# Side-chain swaps in a minibinder for a family I36 peptidase inhibitor

The target is a peptidase inhibitor of family I36 from Micromonospora.

Target sequence: MRVVAAGTLMSGAAVTATATPAEAAALNCPYPYTCLYDFNKVMMHRYQVVTSTFQSVSDGADVAYGVNSRNDDVVFVRYTNGLVRCMPAGTPNTIYDVGYYGVTNGIRIDSSSSCGSTIKVPVA

Starting binder: NILDWLIENIRILRAILQALRARVERRGAEDPENAKLLREIQRLIGRLNMQLNHVQRFRAAGGQGESEEEEEDPRQVQRDKLREVEEIYRRVV

Folding the sequences together gives this model.
């Protein structure tokens, strides 16, 4: 069953570039969490506290995907190379390619509903 | 052009890593050092897949998209990835 979900897509084409809403729901990031997943889509971390500073992320080299289940709070992701990126609010069914920019070392849930000028994490 | 080069480079690196992964799997994934190496290979394949998906979307959109990050020199980014692949190769071979 897991192999069918992960690697044996009916399409027969290359692995699709965009996760479906069903795949996002299957990751099951419950409100009001920010959830981080490894490259096998196994949840590694979840965060629910709005903070003024970044919370540490252990094993950040394994972090591949993220979901922001919050309706009105954005999530900032920090990387060891100094980059900061944003997972928009109101996107509980969107999987973000958090691992795209490198090794994750910080997460901050912010009470703002907008990413502002902070560049968004790519949608998976 | 540079997008075509980038797509081909990503595919080549991914193919090399897939071959290295298969070689390590044949040696035995239950060995702790091989298991660690397989995780490292999977991470890099995963990041290459993410990169490929986004480059292909960018090209399909006519080279227009958000972000000032797209100013990074893609040749330097890929040289860094090549160094990672070479390090894995030395540990497998």
């Amino acid at each position: 069953m897991r192999v069918v979900a992960a690697g044996t897509l009916m399409s027969g084409a290359a692995v699709t570039a965009t996760a479906t809403p069903a795949e996002a729901a299957a990751l099951n990031c419950p409100y009001p969490y920010t959830c981080l997943y490894d490259f096998n889509k196994v949840m590694m971390h979840r965060y629910q506290v709005v903070t003024s500073t970044f919370q540490s992320v252990s094993d950040g080299a394994d972090v591949a995907y993220g979901v922001n289940s919050r309706n009105d709070d954005v999530v900032f992701v920090r990387y060891t190379n100094g980059l900061v990126r944003c997972m928009p609010a109101g996107t509980p069914n969107t999987i973000y390619d958090v691992g795209y920019y490198g090794v994750t070392n910080g997460i901050r849930i912010d009470s703002s509903s907008s990413c502002g000028s902070t560049i968004k994490v790519p949608v998976a | 052009n540079i997008l075509d080069w980038l797509i081909e480079n990503i595919r080549i690196l991914r193919a090399i890593l897939q071959a290295l992964r298969a070689r390590v799997e044949r040696r035995g994934a239950e060995d702790p050092e091989n298991a660690k190496l397989l995780r490292e290979i999977q991470r890099l394949i995963g990041r290459l897949n993410m990169q490929l998906n986004h480059v292909q979307r960018f090209r399909a959109a006519g080279g227009q998209g958000e972000s000032e990050e797209e100013e990074e020199d893609p040749r330097q980014v890929q040289r860094d990835k090549l160094r990672e692949v070479e390090e894995i190769y030395r540990r497998v071979v």

All structures and binding effects here are model predictions, not experimental findings.

## G46L, R47Q, E69R

On binder helix 2, G46 grazes target F39, while R47 rests against F39 and hydrogen-bonds to the target backbone at A61 and G99. On helix 3, E69 forms a salt bridge with target R85 and touches I119. What do these swaps do?

Result: They are predicted to destabilize the complex greatly, and no reliable pose emerges. Glutamine may fall short of the backbone, and the new arginine may repel target R85. The starting binder remains the best design so far.

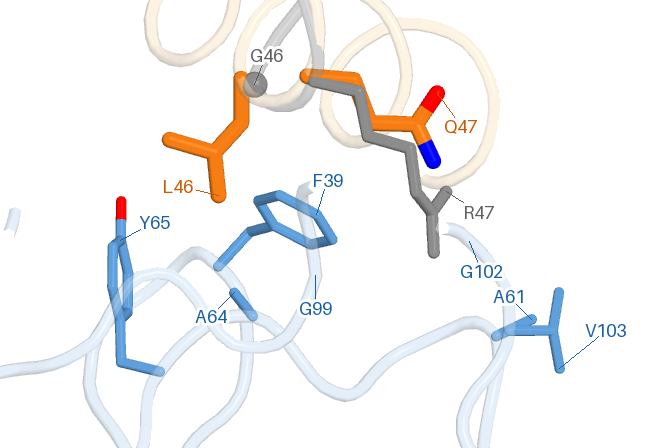
Binder swaps R47Q and G46L, overlaid on the earlier pose near target F39, A61 and G99, with old side chains gray, new ones orange and target residues blue. Throughout, dashed lines are the polar contacts of just the one model drawn; the text counts only contacts that most of the models share.

## M50N, E69I

Binder M50, on helix 2, nestles among target F39, A64, Y65, D97, G99 and Y100, and binder E69 pairs with target R85. How do asparagine and isoleucine compare?

Result: The design is inferior by the score and is dropped. The binder shifts, its N50 hydrogen-bonds to target Y65, and its I69 has no lasting contact. That polar bond probably cannot repay the lost packing and salt bridge.

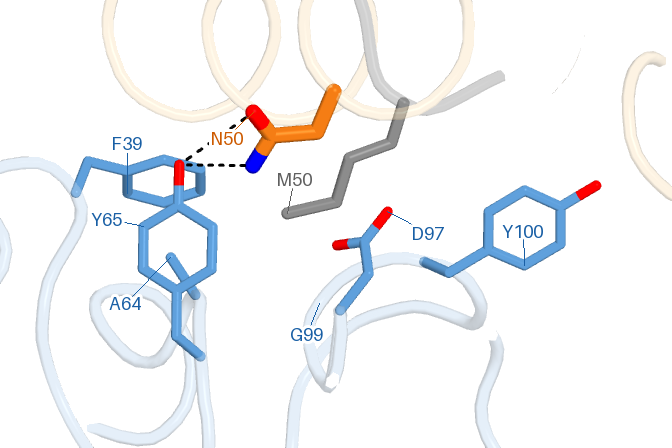
Binder swap M50N among target F39, Y65, D97 and Y100.

## R57E, E68Q

Binder R57, on helix 2, hydrogen-bonds to the backbone of target V123 and A124. Binder E68, on helix 3, has no regular partner. What follows from changing both charges?

Result: The pair is predicted to destabilize the complex severely, leaving the pose uncertain, and is discarded. Glutamate cannot donate hydrogen bonds to backbone oxygens, a plausible cause.

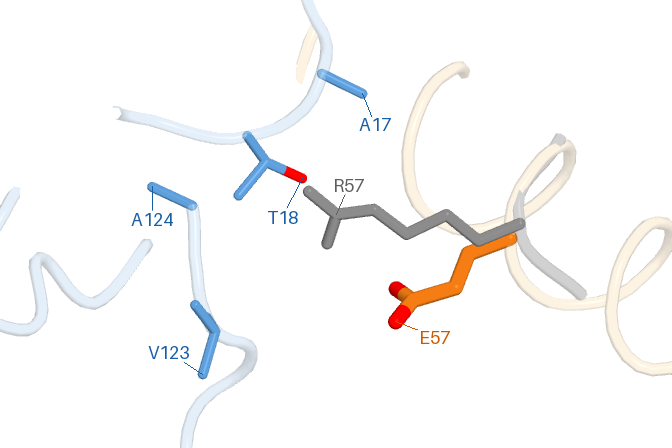
Binder swap R57E, overlaid on the earlier pose near target V123 and A124.

## R43G, G46M, E68A

On helix 2, binder R43 lies against target F39 and A61 and forms a salt bridge with D62. Binder G46 skims target F39, and binder E68 is unengaged. How does this combination fare?

Result: It is far inferior by the score, has no dependable pose and is dropped. Glycine removes the salt bridge and may loosen the helix, while methionine may crowd target F39.

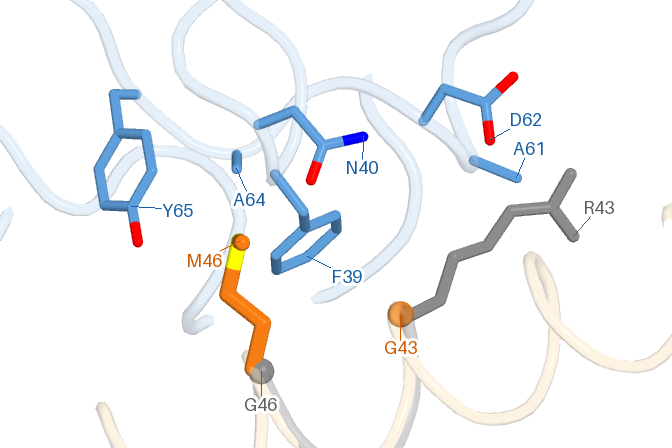
Binder swaps R43G and G46M, overlaid on the earlier pose near target F39, A61 and D62.

## G46V, Q51S, N53F

These helix 2 residues touch little: binder G46 brushes target F39, binder Q51 brushes target Y100, and binder N53 has no consistent contact. What happens when they change?

Result: A large destabilization of the complex is predicted, with no trustworthy pose, so the starting binder stays. The sparse old contacts do not explain this, though binder position 46 may lack room for a side chain.

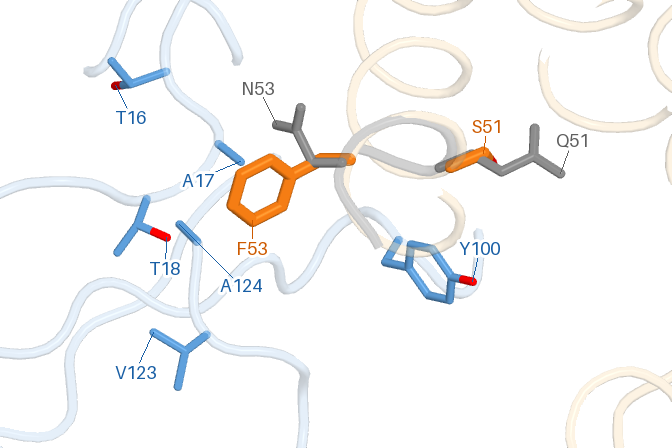
Binder swaps N53F and Q51S, overlaid on the earlier pose near target T18, Y100 and V123.

## E68K, K81R

Neither binder E68 nor K81, both on helix 3, holds a lasting contact with the target. What do lysine and arginine bring?

Result: The swaps are predicted to stabilize the complex greatly, making this the best design so far. Binder R81 hydrogen-bonds to the backbone of target Y100, while binder K68 stays free. In a shifted pose, binder E72 engages target R85 and Y101, binder R47 reaches target G102, and binder R57 releases target A124. The added contacts probably help, but neither swap can be credited alone.

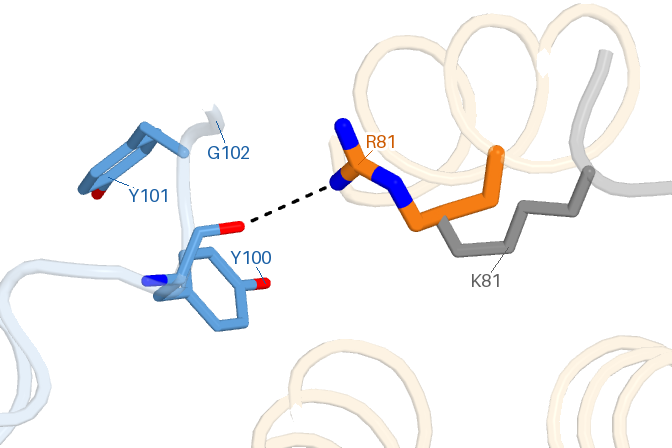
Binder swap K81R beside target Y100, Y101 and G102.

## E72Q, V77W

On helix 3, binder E72 pairs with target R85, hydrogen-bonds to Y101 and touches I119. Binder V77 sits against target Y100 and Y101. How do a neutral amide and a large ring compare?

Result: By the score the design is far inferior, and it is dropped without a reliable pose. Glutamine gives up the salt bridge, and tryptophan may be too bulky beside the tyrosines.

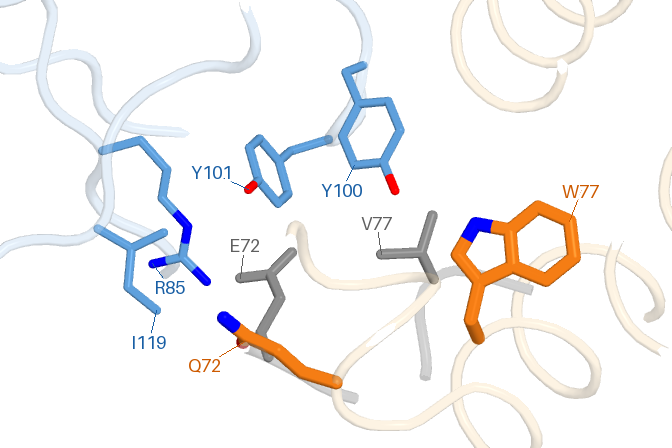
Binder swaps E72Q and V77W, overlaid on the earlier pose near target R85, Y100 and Y101.

## M50N, E72W

Binder M50 fills the patch around target F39, Y65 and Y100, while binder E72 holds target R85 and Y101. What is the effect of replacing both?

Result: This is predicted to destabilize the complex strongly and is not kept. The binder moves, with N50 hydrogen-bonding to target Y65 and touching D97, and W72 only grazing the target's Y100 and Y101. New bonds from binder H54 and E71 apparently cannot offset the lost salt bridge and reduced packing.

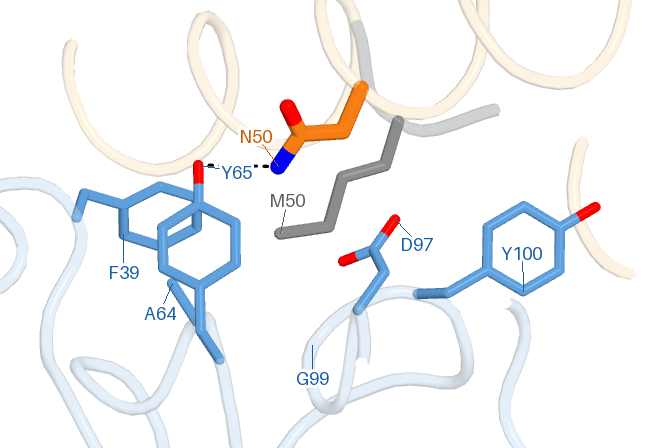
Binder swap M50N near target F39, Y65, D97 and Y100.

## E72K, D80T

Binder E72 pairs with target R85, and binder D80, also on helix 3, lightly touches target N81. What comes of removing both acids?

Result: The design scores as far inferior, cannot be placed with confidence and is dropped. Lysine puts a positive charge near target R85, so repulsion is a likely contributor.

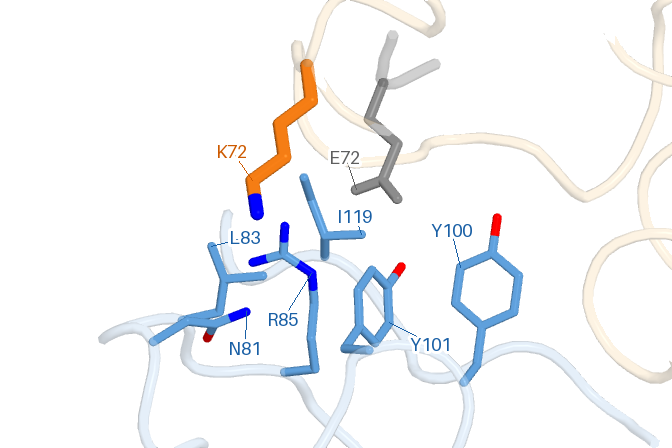
Binder swap E72K, overlaid on the earlier pose near target R85, Y101 and I119.

## R47L, E72R

Binder R47 leans on target F39 and hydrogen-bonds to the backbone of A61, G99 and G102. Binder E72 pairs with target R85. How do leucine and arginine fare?

Result: They are predicted to destabilize the complex greatly and are discarded. The binder sits differently, and neither new residue keeps hold of the target. Leucine's side chain cannot hydrogen-bond and arginine cannot pair with target R85, which probably frees both helices.

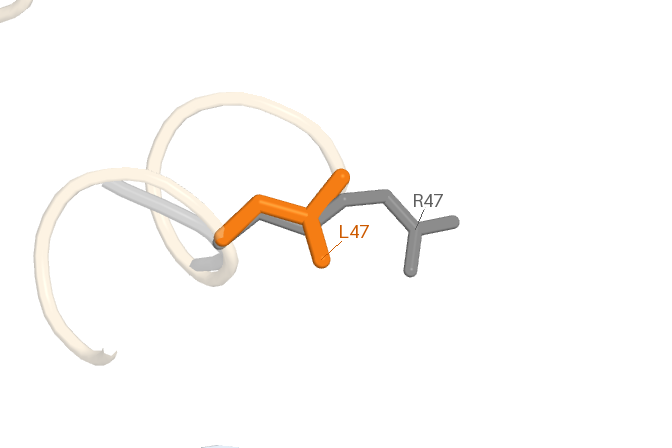
Binder swap R47L, with the old binder overlaid on the new pose and no target residue near enough to draw.

## R47Q, V77A

Binder R47 bonds to the target backbone at A61, G99 and G102, and binder V77 meets target Y100 and Y101. What do shorter side chains do here?

Result: The design is far inferior by the score and is set aside. It adopts another pose, with both new residues disengaged. Glutamine probably lacks arginine's reach and array of donors, while alanine offers the tyrosines little surface.

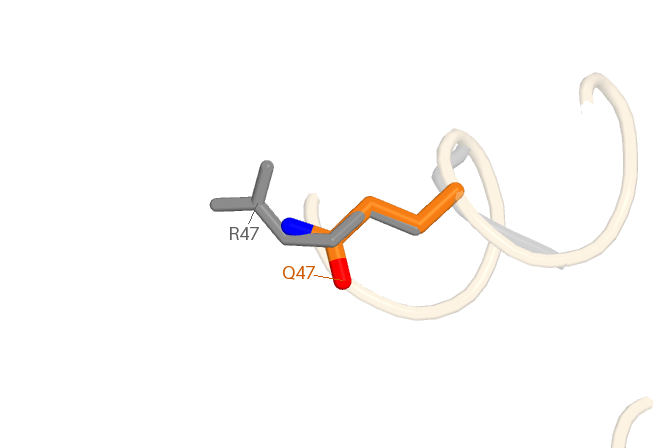
Binder swap R47Q, with the old binder overlaid on the new pose and no target residue within drawing range.

## E70Q, D80N

On helix 3, binder E70 skims target K120 and binder D80 skims target N81. What happens when both acids become amides?

Result: The swaps are predicted to destabilize the complex and are dropped. Binder Q70 grazes target I119, binder N80 loses its contact, and binder E72 leaves target I119. Weaker attraction to target K120 may contribute, but such faint contacts explain little.

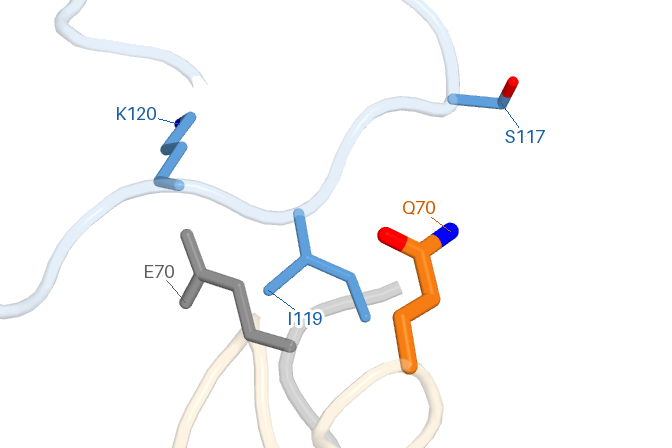
Binder swap E70Q near target S117, I119 and K120.

## M50V, H54F, E69K

Binder M50 occupies the patch around target F39 and Y65. Binder H54, on helix 2, touches target Y100 and P122, and binder E69 now only brushes target S117 and I119. How does this set compare?

Result: It is far inferior by the score, yields no credible pose and is discarded. Short, branched valine probably cannot fill methionine's space, though the other swaps may share the blame.

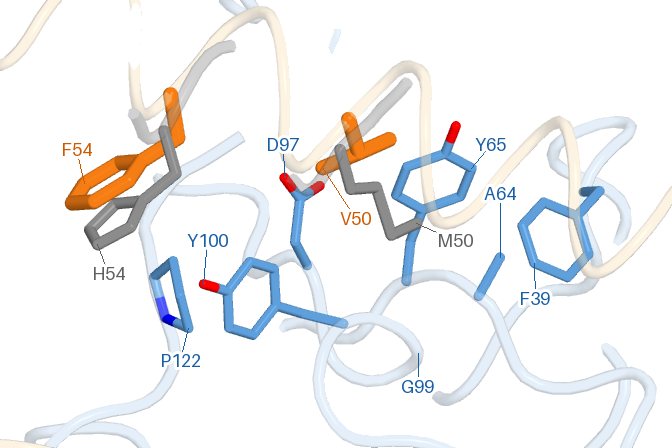
Binder swaps M50V and H54F, overlaid on the earlier pose near target F39, Y65, Y100 and P122.

## Q18E, Q51L, D80N

Binder Q18, on helix 1, has no regular target contact. Binder Q51 now rests on target Y100, and binder D80 grazes target N81. What do these swaps do?

Result: They are predicted to stabilize the complex strongly, and this becomes the best design so far. Binder L51 lies against target Y100, E18 stays free, and N80 still grazes target N81. Binder E72 gives up target Y101 and I119. Leucine may suit the aromatic ring better than glutamine does, but its effect is not isolated.

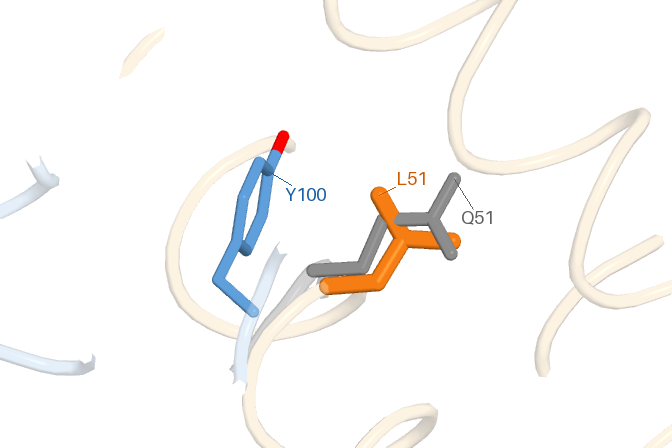
Binder swap Q51L beside target Y100.

## R43L, L51F, E70M

Binder R43 pairs with target D62 and touches F39 and A61. Binder L51 meets target Y100, and binder E70 now meets target I119. How does a more hydrophobic set fare?

Result: By the score it is far inferior, and it is dropped. Binder L43 and F51 keep the nonpolar contacts, but the salt bridge is gone and binder M70 disengages. As the binder shifts, its R47 loses target F39, G99 and G102, suggesting that the salt bridge helps position helix 2.

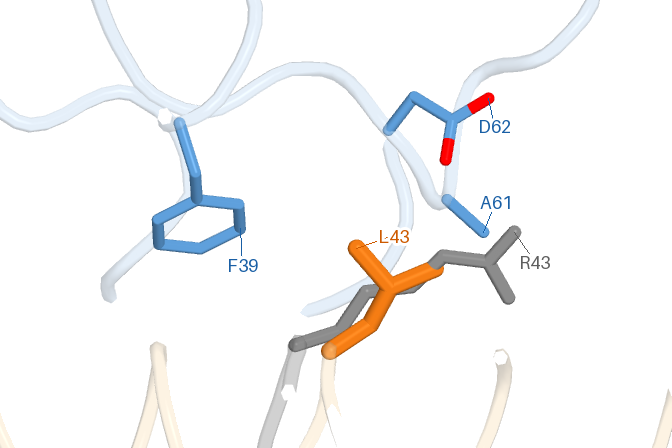
Binder swap R43L near target F39, A61 and D62.

## R47M, H54W, D73Y

Binder R47 bonds to the target backbone, and binder H54 touches target Y100 and P122. On helix 3, binder D73 now forms the salt bridge with target R85 and hydrogen-bonds to Y101. What follows from replacing them?

Result: The design is predicted to destabilize the complex severely, has no reliable pose and is not kept. Losing both arginine's hydrogen bonds and aspartate's charge is the likely reason.

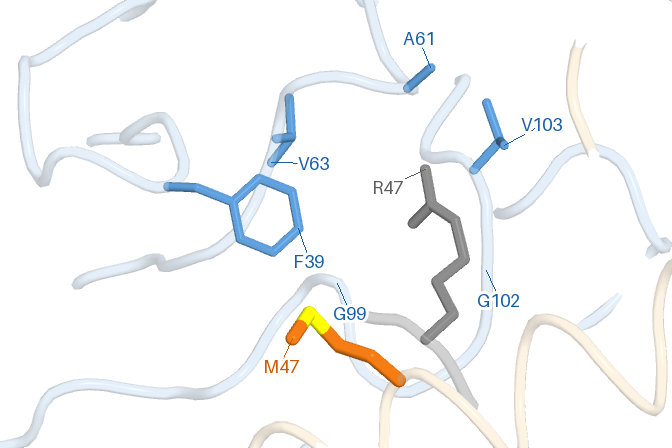
Binder swap R47M, overlaid on the earlier pose near target F39, A61, G99 and G102.

## L51F, R81K

Binder L51 contacts target Y100, and binder R81 hydrogen-bonds to that tyrosine's backbone. How do these conservative swaps compare?

Result: The design is inferior by the score and is dropped. Both new residues keep those contacts. Binder V77 loses target Y101, while binder E72 regains it and binder R47 settles against target G99. The contacts offer no clear explanation.

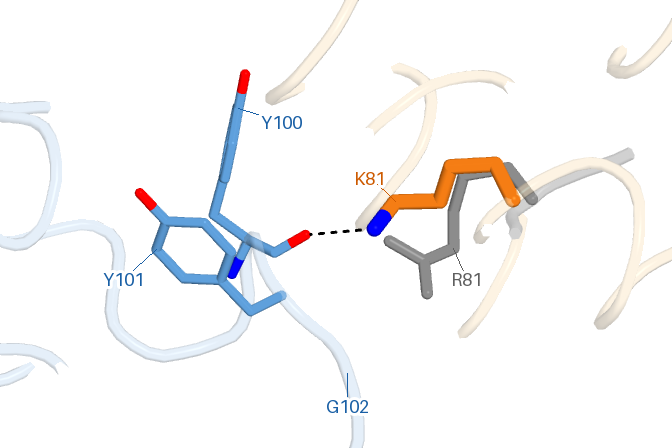
Binder swap R81K beside target Y100, Y101 and G102.

## R43M, R47Y, D73T

Binder R43 pairs with target D62, binder R47 bonds to the target backbone, and binder D73 pairs with target R85. What happens with neutral residues in their places?

Result: A large destabilization of the complex is predicted, the pose is unresolved, and the swaps are discarded. The binder probably loses polar anchors on both helices at once.

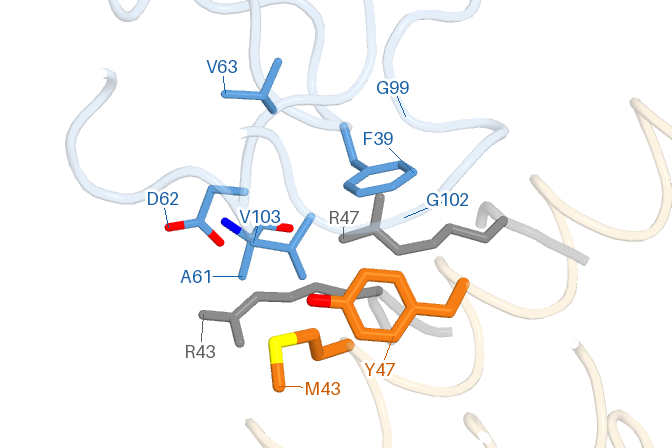
Binder swaps R47Y and R43M, overlaid on the earlier pose near target F39, D62 and G99.

## The final design

The best design overall carries Q18E, Q51L, E68K, D80N and K81R. It is far superior to the start by the score, and its interface is predicted with confidence.

Final binder: NILDWLIENIRILRAILEALRARVERRGAEDPENAKLLREIQRLIGRLNMLLNHVQRFRAAGGQGESKEEEEDPRQVQRNRLREVEEIYRRVV

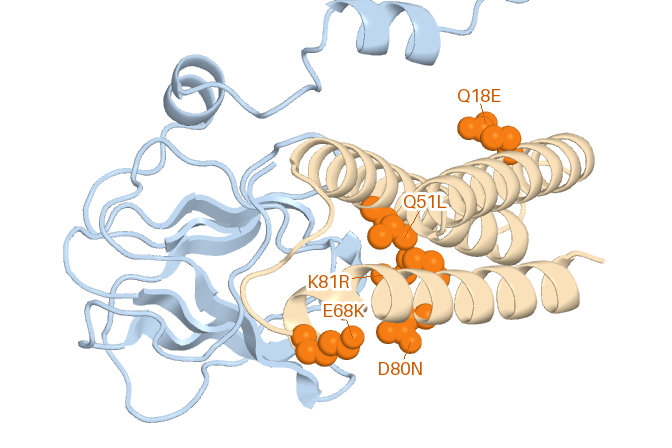
The final complex, with the target pale blue, the binder pale orange and side chains that differ from the start as orange spheres.

## What this target wants

Every design changes several residues, so preferences at individual positions are inferences. On binder helix 2, the predictions favor arginine at 43 to pair with target D62, and at 47 and 57 to donate hydrogen bonds to the target backbone. They favor methionine at 50 for the patch around target F39 and Y65, with leucine at 51 and histidine at 54 against target Y100.

On binder helix 3, they favor acids at 72 and 73 near target R85, a compact valine at 77 against target Y100 and Y101, and arginine at 81 for the backbone of Y100. Glutamates at binder positions 69 and 70 lie against target I119.

The predictions disfavor positive charge facing target R85, shorter side chains at binder position 50, anything larger than glycine at 46, and trading the charged anchors for hydrophobic bulk.